Biochemist: The starting design is a 67-residue minibinder against U-scoloptoxin(16)-Er6a from Ethmostigmus rubripes. How does it sit?

Target, possibly one domain of the protein: WLSIGKIAIKDGKCDPKNGNLYAIGEKWYNDEDCFEITCIQGDKGSVAQQVASCPVHAVKPGCELVFPGGTYPKCCPYYECPNS

Starting binder: GLIFFAAIFYDDDDFEYVAVGPADPKDEEEYDNIYRKQLDLANRLARYFEKSTGKKVKRVELIVYEN

In silico complex, binder last:
């Protein structure tokens, strides 16, 4: 799912406060929460961020929710069901 | 179906209003479960926006629409 919002700006680039600056079109990852983030064009020559997040799924009875790790989208949780 | 939004309020009276996704719960138990998961996602997004904007988050609200 895509969420768009404001971000800190430094030297005309996205500054997500992770030690790096990113130009429009560049991507970075938040593996803790399984986000993929893209620096995008904002208003009036500014920049913004687009955050991709995992879809939310309803509980499946009898299934186990698995957190596979890695980078988005590989880190998205999924249900593992017996005999399925 | 339902559409969930996160309203993220900053200390400087600025805010973000971001979609956190759709869902189509079949009953009230499934709705309650999805609501908790969507609220957790909203809080994780707010934590990320707090860091990446450099602005303190005052409050997060989950907003639900039916369509």
């Amino acid at each position: 799912w895509l969420s768009i919002g404001k971000i800190a700006i430094k030297d005309g680039k996205c500054d997500p406060k992770n030690g790096n600056l990113y130009a429009i079109g560049e991507k970075w990852y938040n593996d803790e929460d399984c986000f993929e983030i893209t620096c995008i064009q904002g208003d009036k020559g500014s920049v913004a961020q687009q955050v991709a997040s995992c879809p939310v799924h309803a509980v499946k009875p009898g299934c186990e929710l698995v957190f596979p790790g890695g980078t988005y989208p590989k880190c998205c949780p999924y249900y593992e069901c017996p005999n399925s | 179906g339902l559409i969930f939004f996160a309203a993220i309020f900053y200390d400087d009276d600025d805010f973000e209003y971001v979609a956190v996704g759709p869902a189509d719960p079949k009953d009230e138990e499934e709705y309650d479960n999805i609501y908790r998961k969507q609220l957790d996602l909203a809080n994780r997004l707010a934590r990320y926006f707090e860091k990446s904007t450099g602005k303190k988050v005052k409050r997060v609200e989950l907003i639900v629409y039916e369509n």

Structural biologist: Its second strand runs along target Trp1 to Lys6. Its first helix covers target Phe35, Ile37 and Val51, reaching Val56 and Ala58 at one end and Lys17 at the other. All structures and outcomes here are computed, with no experimental confirmation. Each trial edits the best design so far, the parent.

Biochemist: Is Asn33 to Tyr, with Tyr48 to His and Lys51 to Glu, a gain or a loss for binding?

Structural biologist: Seemingly neither; the prediction is a wash. On the helix, Tyr33 adds packing against target Ala58. His48 keeps target Phe35 and Ile37 but leaves Val51, and Glu51 only grazes target Lys17. Gains and losses may cancel, and the parent stays.

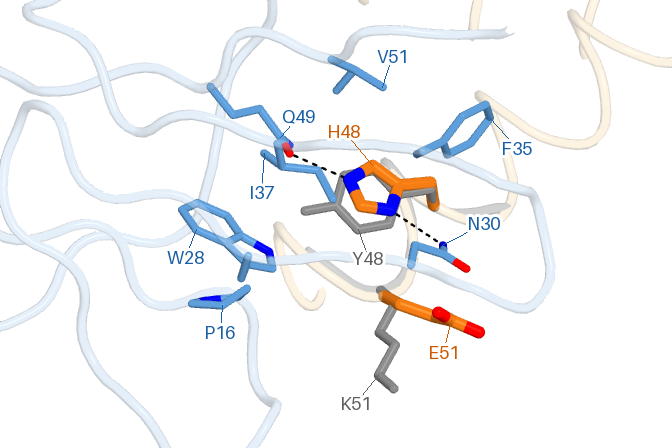
Tyr48 to His and Lys51 to Glu near target Phe35 and Pro16, with old side chains gray, new ones orange and target residues blue. Dashes in these pictures mark polar contacts in a single prediction; only those that persist from model to model count as bonds in the text.

Biochemist: Claim: Tyr48 to Val alone improves on the parent. Agree or disagree?

Structural biologist: Disagree; predicted binding is about equal. Tyrosine hydrogen-bonds to target Trp28 and Gln49 and spans the hydrophobic patch, whereas valine reaches only target Phe35. The large ring appears less essential than its contacts suggest.

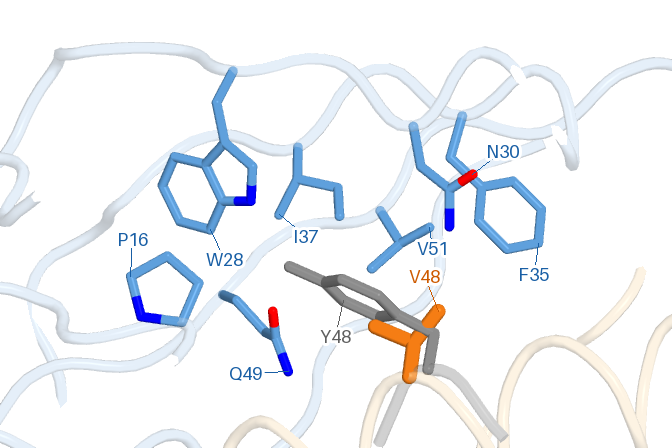
Tyr48 to Val beside target Trp28, Phe35 and Gln49.

Biochemist: Is Ala19 to Pro, with Gln38 to Ala, expected to enhance or reduce affinity?

Structural biologist: Expected to do neither. Proline, which lacks an amide hydrogen, loses the strand's backbone bond to target Trp1 but keeps that to Ser3. On the helix, Ala38 scarcely reaches target Val56. The remaining strand pairing may suffice.

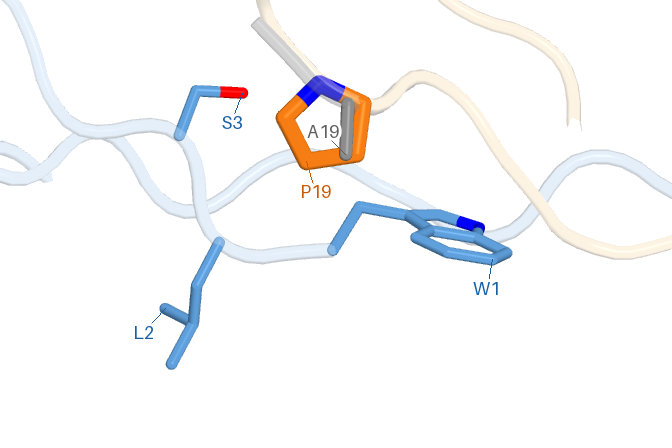
Ala19 to Pro opposite target Trp1, Leu2 and Ser3.

Biochemist: In your view, is Asp14 to Tyr a gain or a loss?

Structural biologist: A wash, by prediction. This strand position gives up its salt bridge to target Lys6, which tyrosine merely brushes. An exposed ion pair may be worth little, since water competes for both charges.

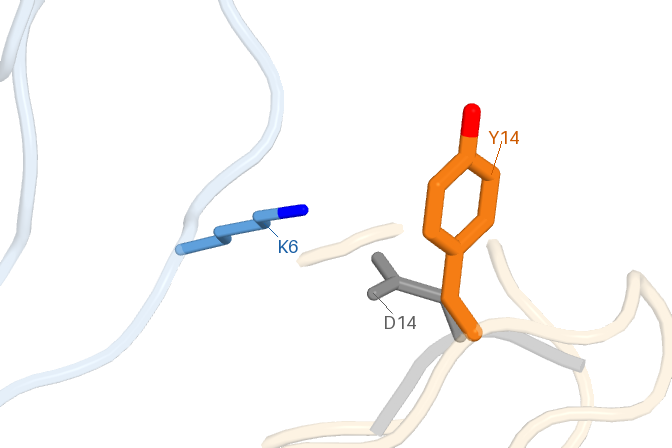
Asp14 to Tyr beside target Lys6.

Biochemist: Suppose I claim that Glu16 to Asp, Lys37 to Ala and Thr53 to Asn make a better binder.

Structural biologist: I disagree; they are modelled as about equal. Asp16 adds a salt bridge to target Lys6, and Asn53 meets target Ile7. However, Ala37 loses lysine's hydrogen bond to target Tyr79 and most of its contact with Val56. Nothing carries forward.

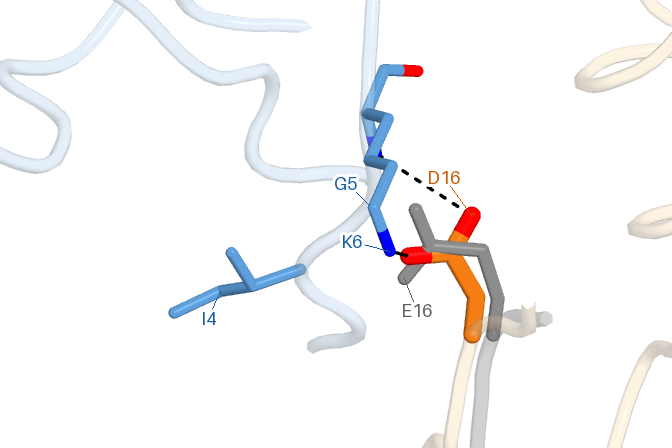
Glu16 to Asp beside target Ile4, Gly5 and Lys6.

Biochemist: Should Pro22 to Glu with Lys37 to Leu enhance or reduce affinity?

Structural biologist: It is expected to enhance it, and both edits enter the parent. Glu22 lies against target Trp1, as proline does. Leu37 drops the bond to target Tyr79 but offers target Val56 a fully nonpolar neighbor. That seems a sensible match, although this trial cannot apportion the credit.

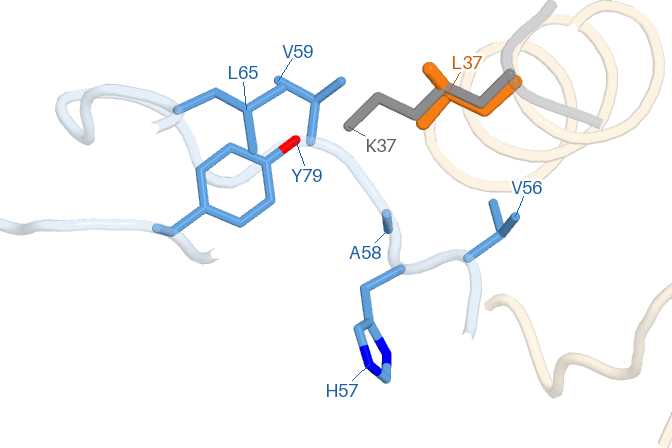
Lys37 to Leu near target Val56 and Tyr79.

Biochemist: Is Glu22 to Leu a gain or a loss?

Structural biologist: A predicted loss, so Glu22 stays. Leucine has no stable hold on target Trp1, and farther along the strand, binder Asp14 and Glu16 lose polar bonds to target Lys6. I infer that the edit disturbs how the whole strand lies.

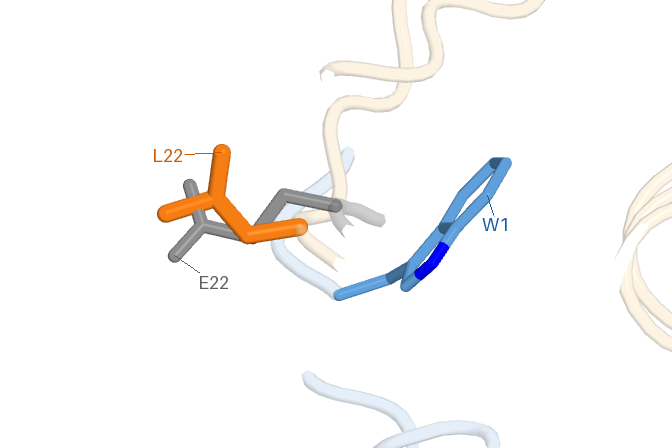
Glu22 to Leu beside target Trp1.

Biochemist: Claim: Gln38 to Leu, Tyr48 to Phe and Lys51 to Asp beat the parent. Agree?

Structural biologist: Disagree; predicted binding is far worse. Leu38 still meets target Val56, but Phe48 lacks the hydroxyl for target Trp28 and Gln49, and Asp51 hardly reaches target Lys17. Since valine at binder position 48 sheds those hydrogen bonds harmlessly, the missing hydroxyl alone is a poor explanation.

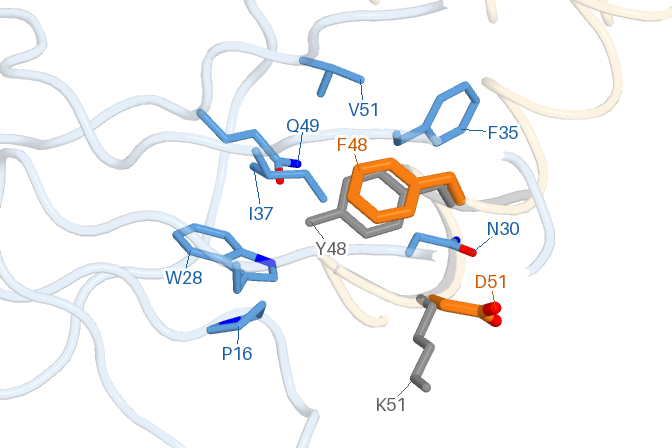
Tyr48 to Phe and Lys51 to Asp near target Pro16, Trp28 and Gln49.

Biochemist: Is Ala19 to Leu with Tyr48 to Leu expected to raise or lower affinity?

Structural biologist: Expected to do neither. Leu19 preserves the backbone bonds to target Trp1 and Ser3. Leu48 forgoes tyrosine's hydrogen bonds but still covers target Phe35, Ile37 and Val51, a patch that apparently accepts an aliphatic side chain.

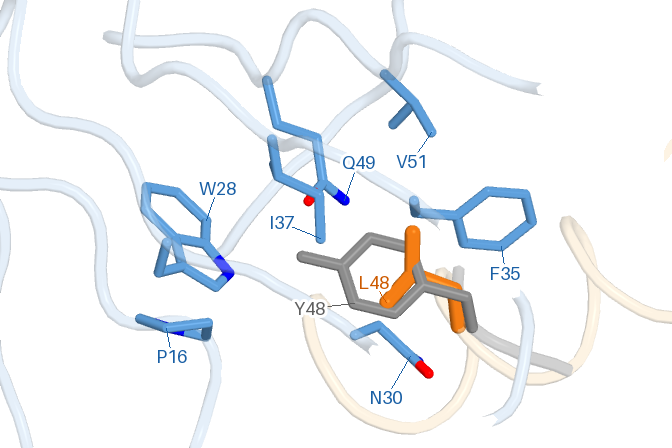
Tyr48 to Leu against target Phe35, Ile37 and Val51.

Biochemist: Gain or loss for Gly21 to Leu, Glu30 to Val and Arg44 to Tyr?

Structural biologist: Seemingly a large loss in predicted binding. In the parent, Gly21 skims target Trp1, Glu30 touches target Ala58, and Arg44 forms a salt bridge with target Asp33. The variant cannot be placed reliably on the target, so its contacts offer no explanation.

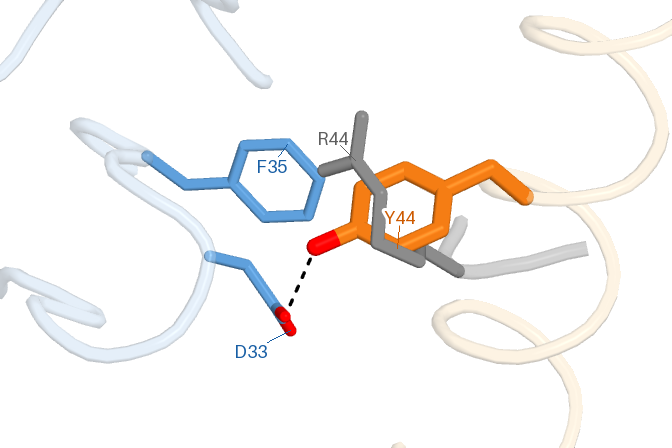
Arg44 to Tyr with target Asp33 and Phe35.

Biochemist: Claim: Ile34 to Val binds better than the parent. Agree or disagree?

Structural biologist: Disagree; it computes as about equal. Either helix residue rests against target Ala58, so isoleucine's extra carbon seems to contribute little.

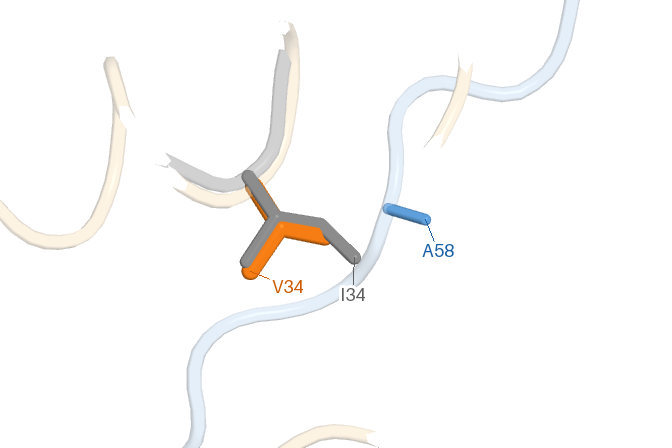
Ile34 to Val beside target Ala58.

Biochemist: Is Ala19 to Ser expected to be affinity-enhancing or affinity-reducing?

Structural biologist: Expected to be strongly enhancing, and it joins the parent. Serine keeps the backbone pairing with target Trp1 and Ser3 while adding hydrogen bonds to Trp1 and the backbone of target Leu2. Its small hydroxyl probably satisfies polar groups at the strand edge, as the side chains of alanine, proline and leucine cannot.

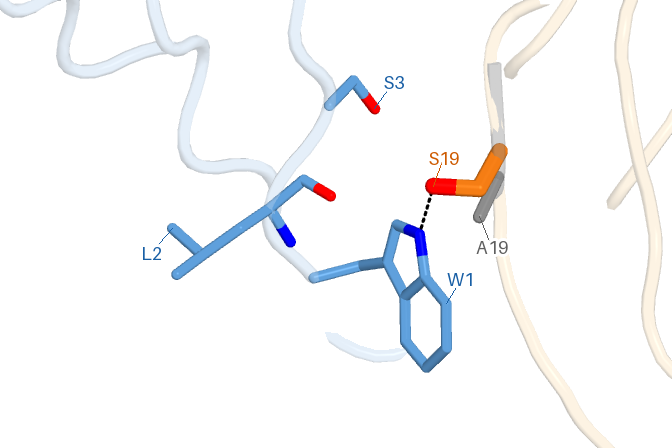
Ala19 to Ser opposite target Trp1, Leu2 and Ser3.

Biochemist: Would you call Leu37 to Ala a gain or a loss?

Structural biologist: Neither, as modelled, so Leu37 remains. Alanine largely withdraws from target Val56, but binder Leu41 takes up contact there and may compensate. Leucine's bulk at position 37 therefore looks dispensable.

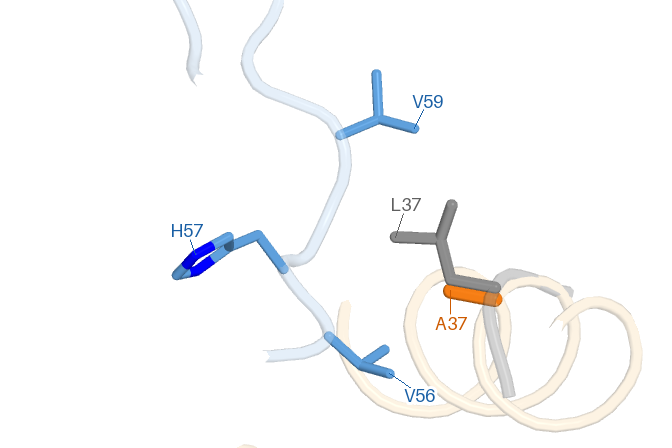
Leu37 to Ala near target Val56, His57 and Val59.

Biochemist: Claim: Glu16 to Trp with Arg44 to His makes a better binder. Do you agree?

Structural biologist: No; it is predicted to bind slightly worse. Trp16 loses glutamate's hold on target Gly5 and Lys6. His44 still hydrogen-bonds to target Asp33, but binder Arg47 loses its salt bridge there. Either site could account for the dip.

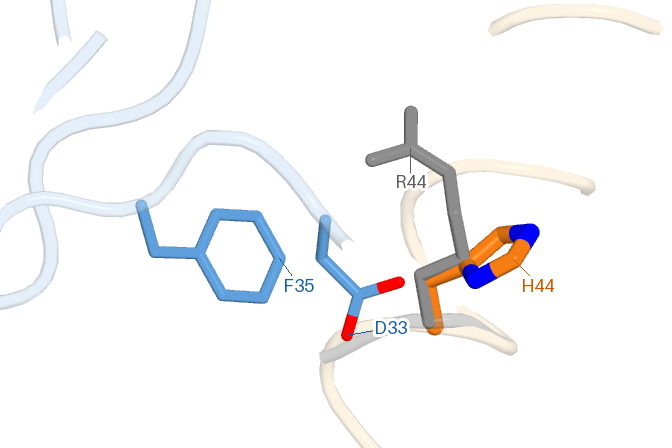
Arg44 to His beside target Asp33 and Phe35.

Biochemist: Should Ile3 to Glu, Glu16 to Asp and Gln38 to Met enhance or reduce affinity?

Structural biologist: They are expected to enhance it, and all carry forward. Asp16 adds a salt bridge to target Lys6, Met38 keeps contact with target Val56, and Glu3, on the first strand, has no lasting target contact. Ser19 loses its bond to target Leu2 and its backbone bond to target Trp1. The charge pairing may help, but Asp16 also appears in an earlier neutral trial, so no edit earns sole credit.

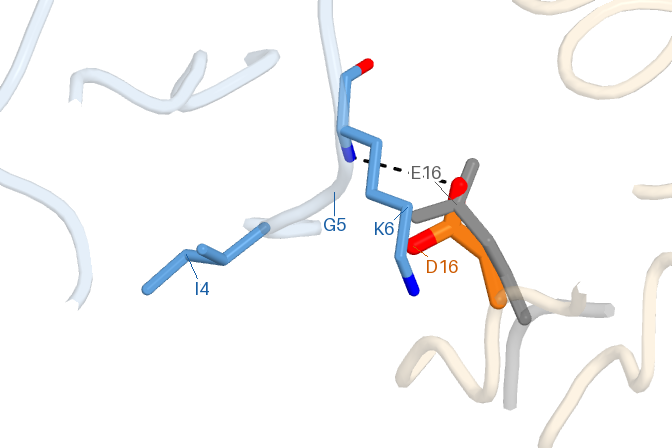
Glu16 to Asp near target Gly5 and Lys6.

Biochemist: Is Asp16 to Phe with Glu22 to Trp a gain or a loss?

Structural biologist: A large predicted loss. Phe16 still lies against target Gly5 and Lys6, but its ring offers neither the salt bridge nor the hydrogen bond. Trp22 only grazes target Trp1, and binder Ser19 loses its grip on that residue too. Both ends of the strand seem to suffer.

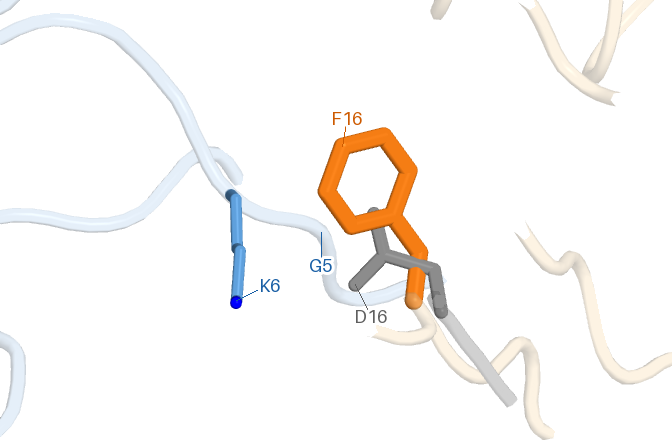
Asp16 to Phe beside target Gly5 and Lys6.

Biochemist: Claim: Glu30 to Asn, Arg44 to His and Lys51 to Asp improve binding. Agree or disagree?

Structural biologist: Disagree; modelled binding is far worse. Asn30 leaves target Ala58, the mostly uncharged His44 loses the salt bridge to target Asp33, and Asp51 barely reaches target Lys17. These shorter side chains may together loosen the helix along its length.

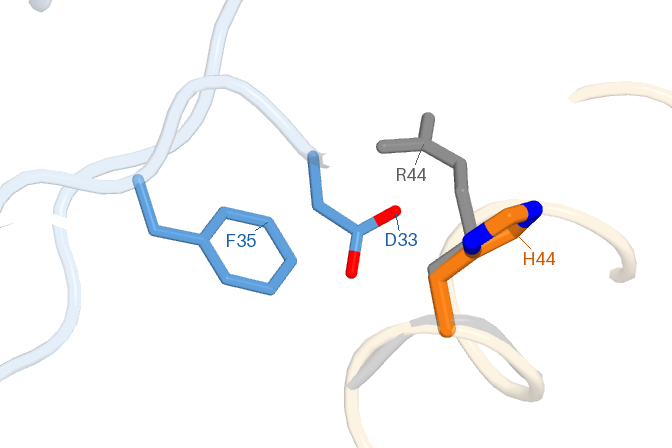
Arg44 to His near target Asp33 and Phe35.

Biochemist: Are Arg44 to Trp, Tyr48 to Phe and Thr53 to Trp expected to enhance or reduce affinity?

Structural biologist: Expected to reduce it greatly. Trp44 adds packing against target Phe35, and Trp53 against target Ile7 and Ala8. But position 44 loses its salt bridge to target Asp33, Phe48 loses tyrosine's hydrogen bonds, and binder Phe15 loses its backbone bond to target Lys6. Extra aromatic surface apparently fails to compensate.

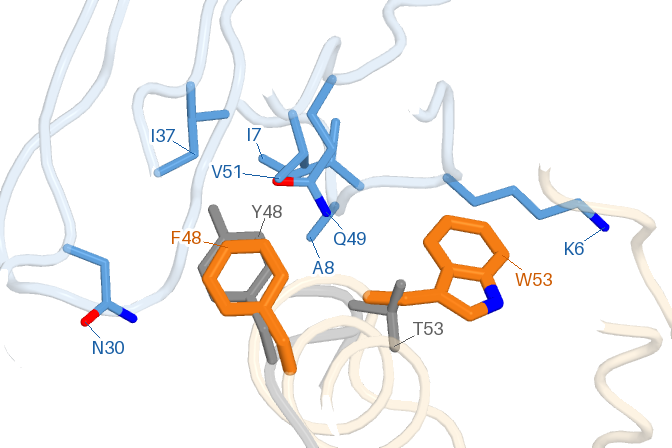
Tyr48 to Phe and Thr53 to Trp near target Lys6, Ile7, Ala8 and Gln49.

Biochemist: Which design comes out best overall?

Structural biologist: The one carrying Ile3 to Glu, Glu16 to Asp, Ala19 to Ser, Pro22 to Glu, Lys37 to Leu and Gln38 to Met. It is predicted to bind far better than the start, with a confidently modelled interface.

Its sequence: GLEFFAAIFYDDDDFDYVSVGEADPKDEEEYDNIYRLMLDLANRLARYFEKSTGKKVKRVELIVYEN

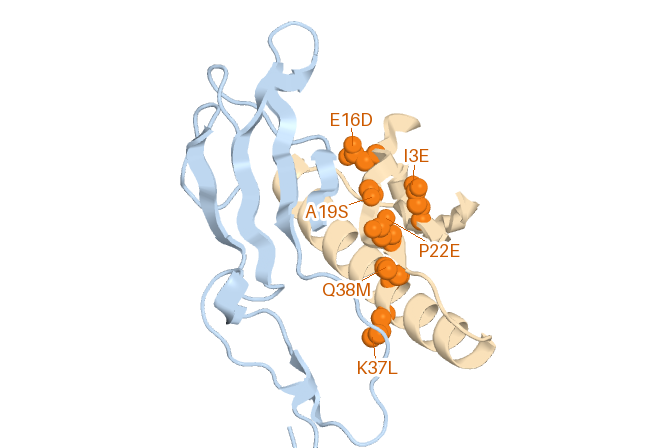
The final complex, with the target pale blue, the binder pale orange and side chains that differ from the start as orange spheres.

Biochemist: What does this target want from a binder?

Structural biologist: The predictions favor a paired strand with well-placed polar side chains. The clearest case is serine at binder position 19, beside target Trp1. They also favor glutamate over leucine at 22, and an acidic residue at 16 facing target Lys6.

On the helix, they favor keeping Arg44 against target Asp33, since every trial replacing it fares worse, though always alongside other edits. Binder Leu41, Leu45 and Phe49, never varied, supply nonpolar packing around target Phe35 and Val51, while binder positions 34, 37 and 48 tolerate smaller side chains.

They disfavor combinations with aromatics at binder position 16 or 44, phenylalanine at 48 or aspartate at 51, although none of these is tested alone. Above all, they argue against trading the polar contacts along the strand and at target Asp33 for hydrophobic bulk.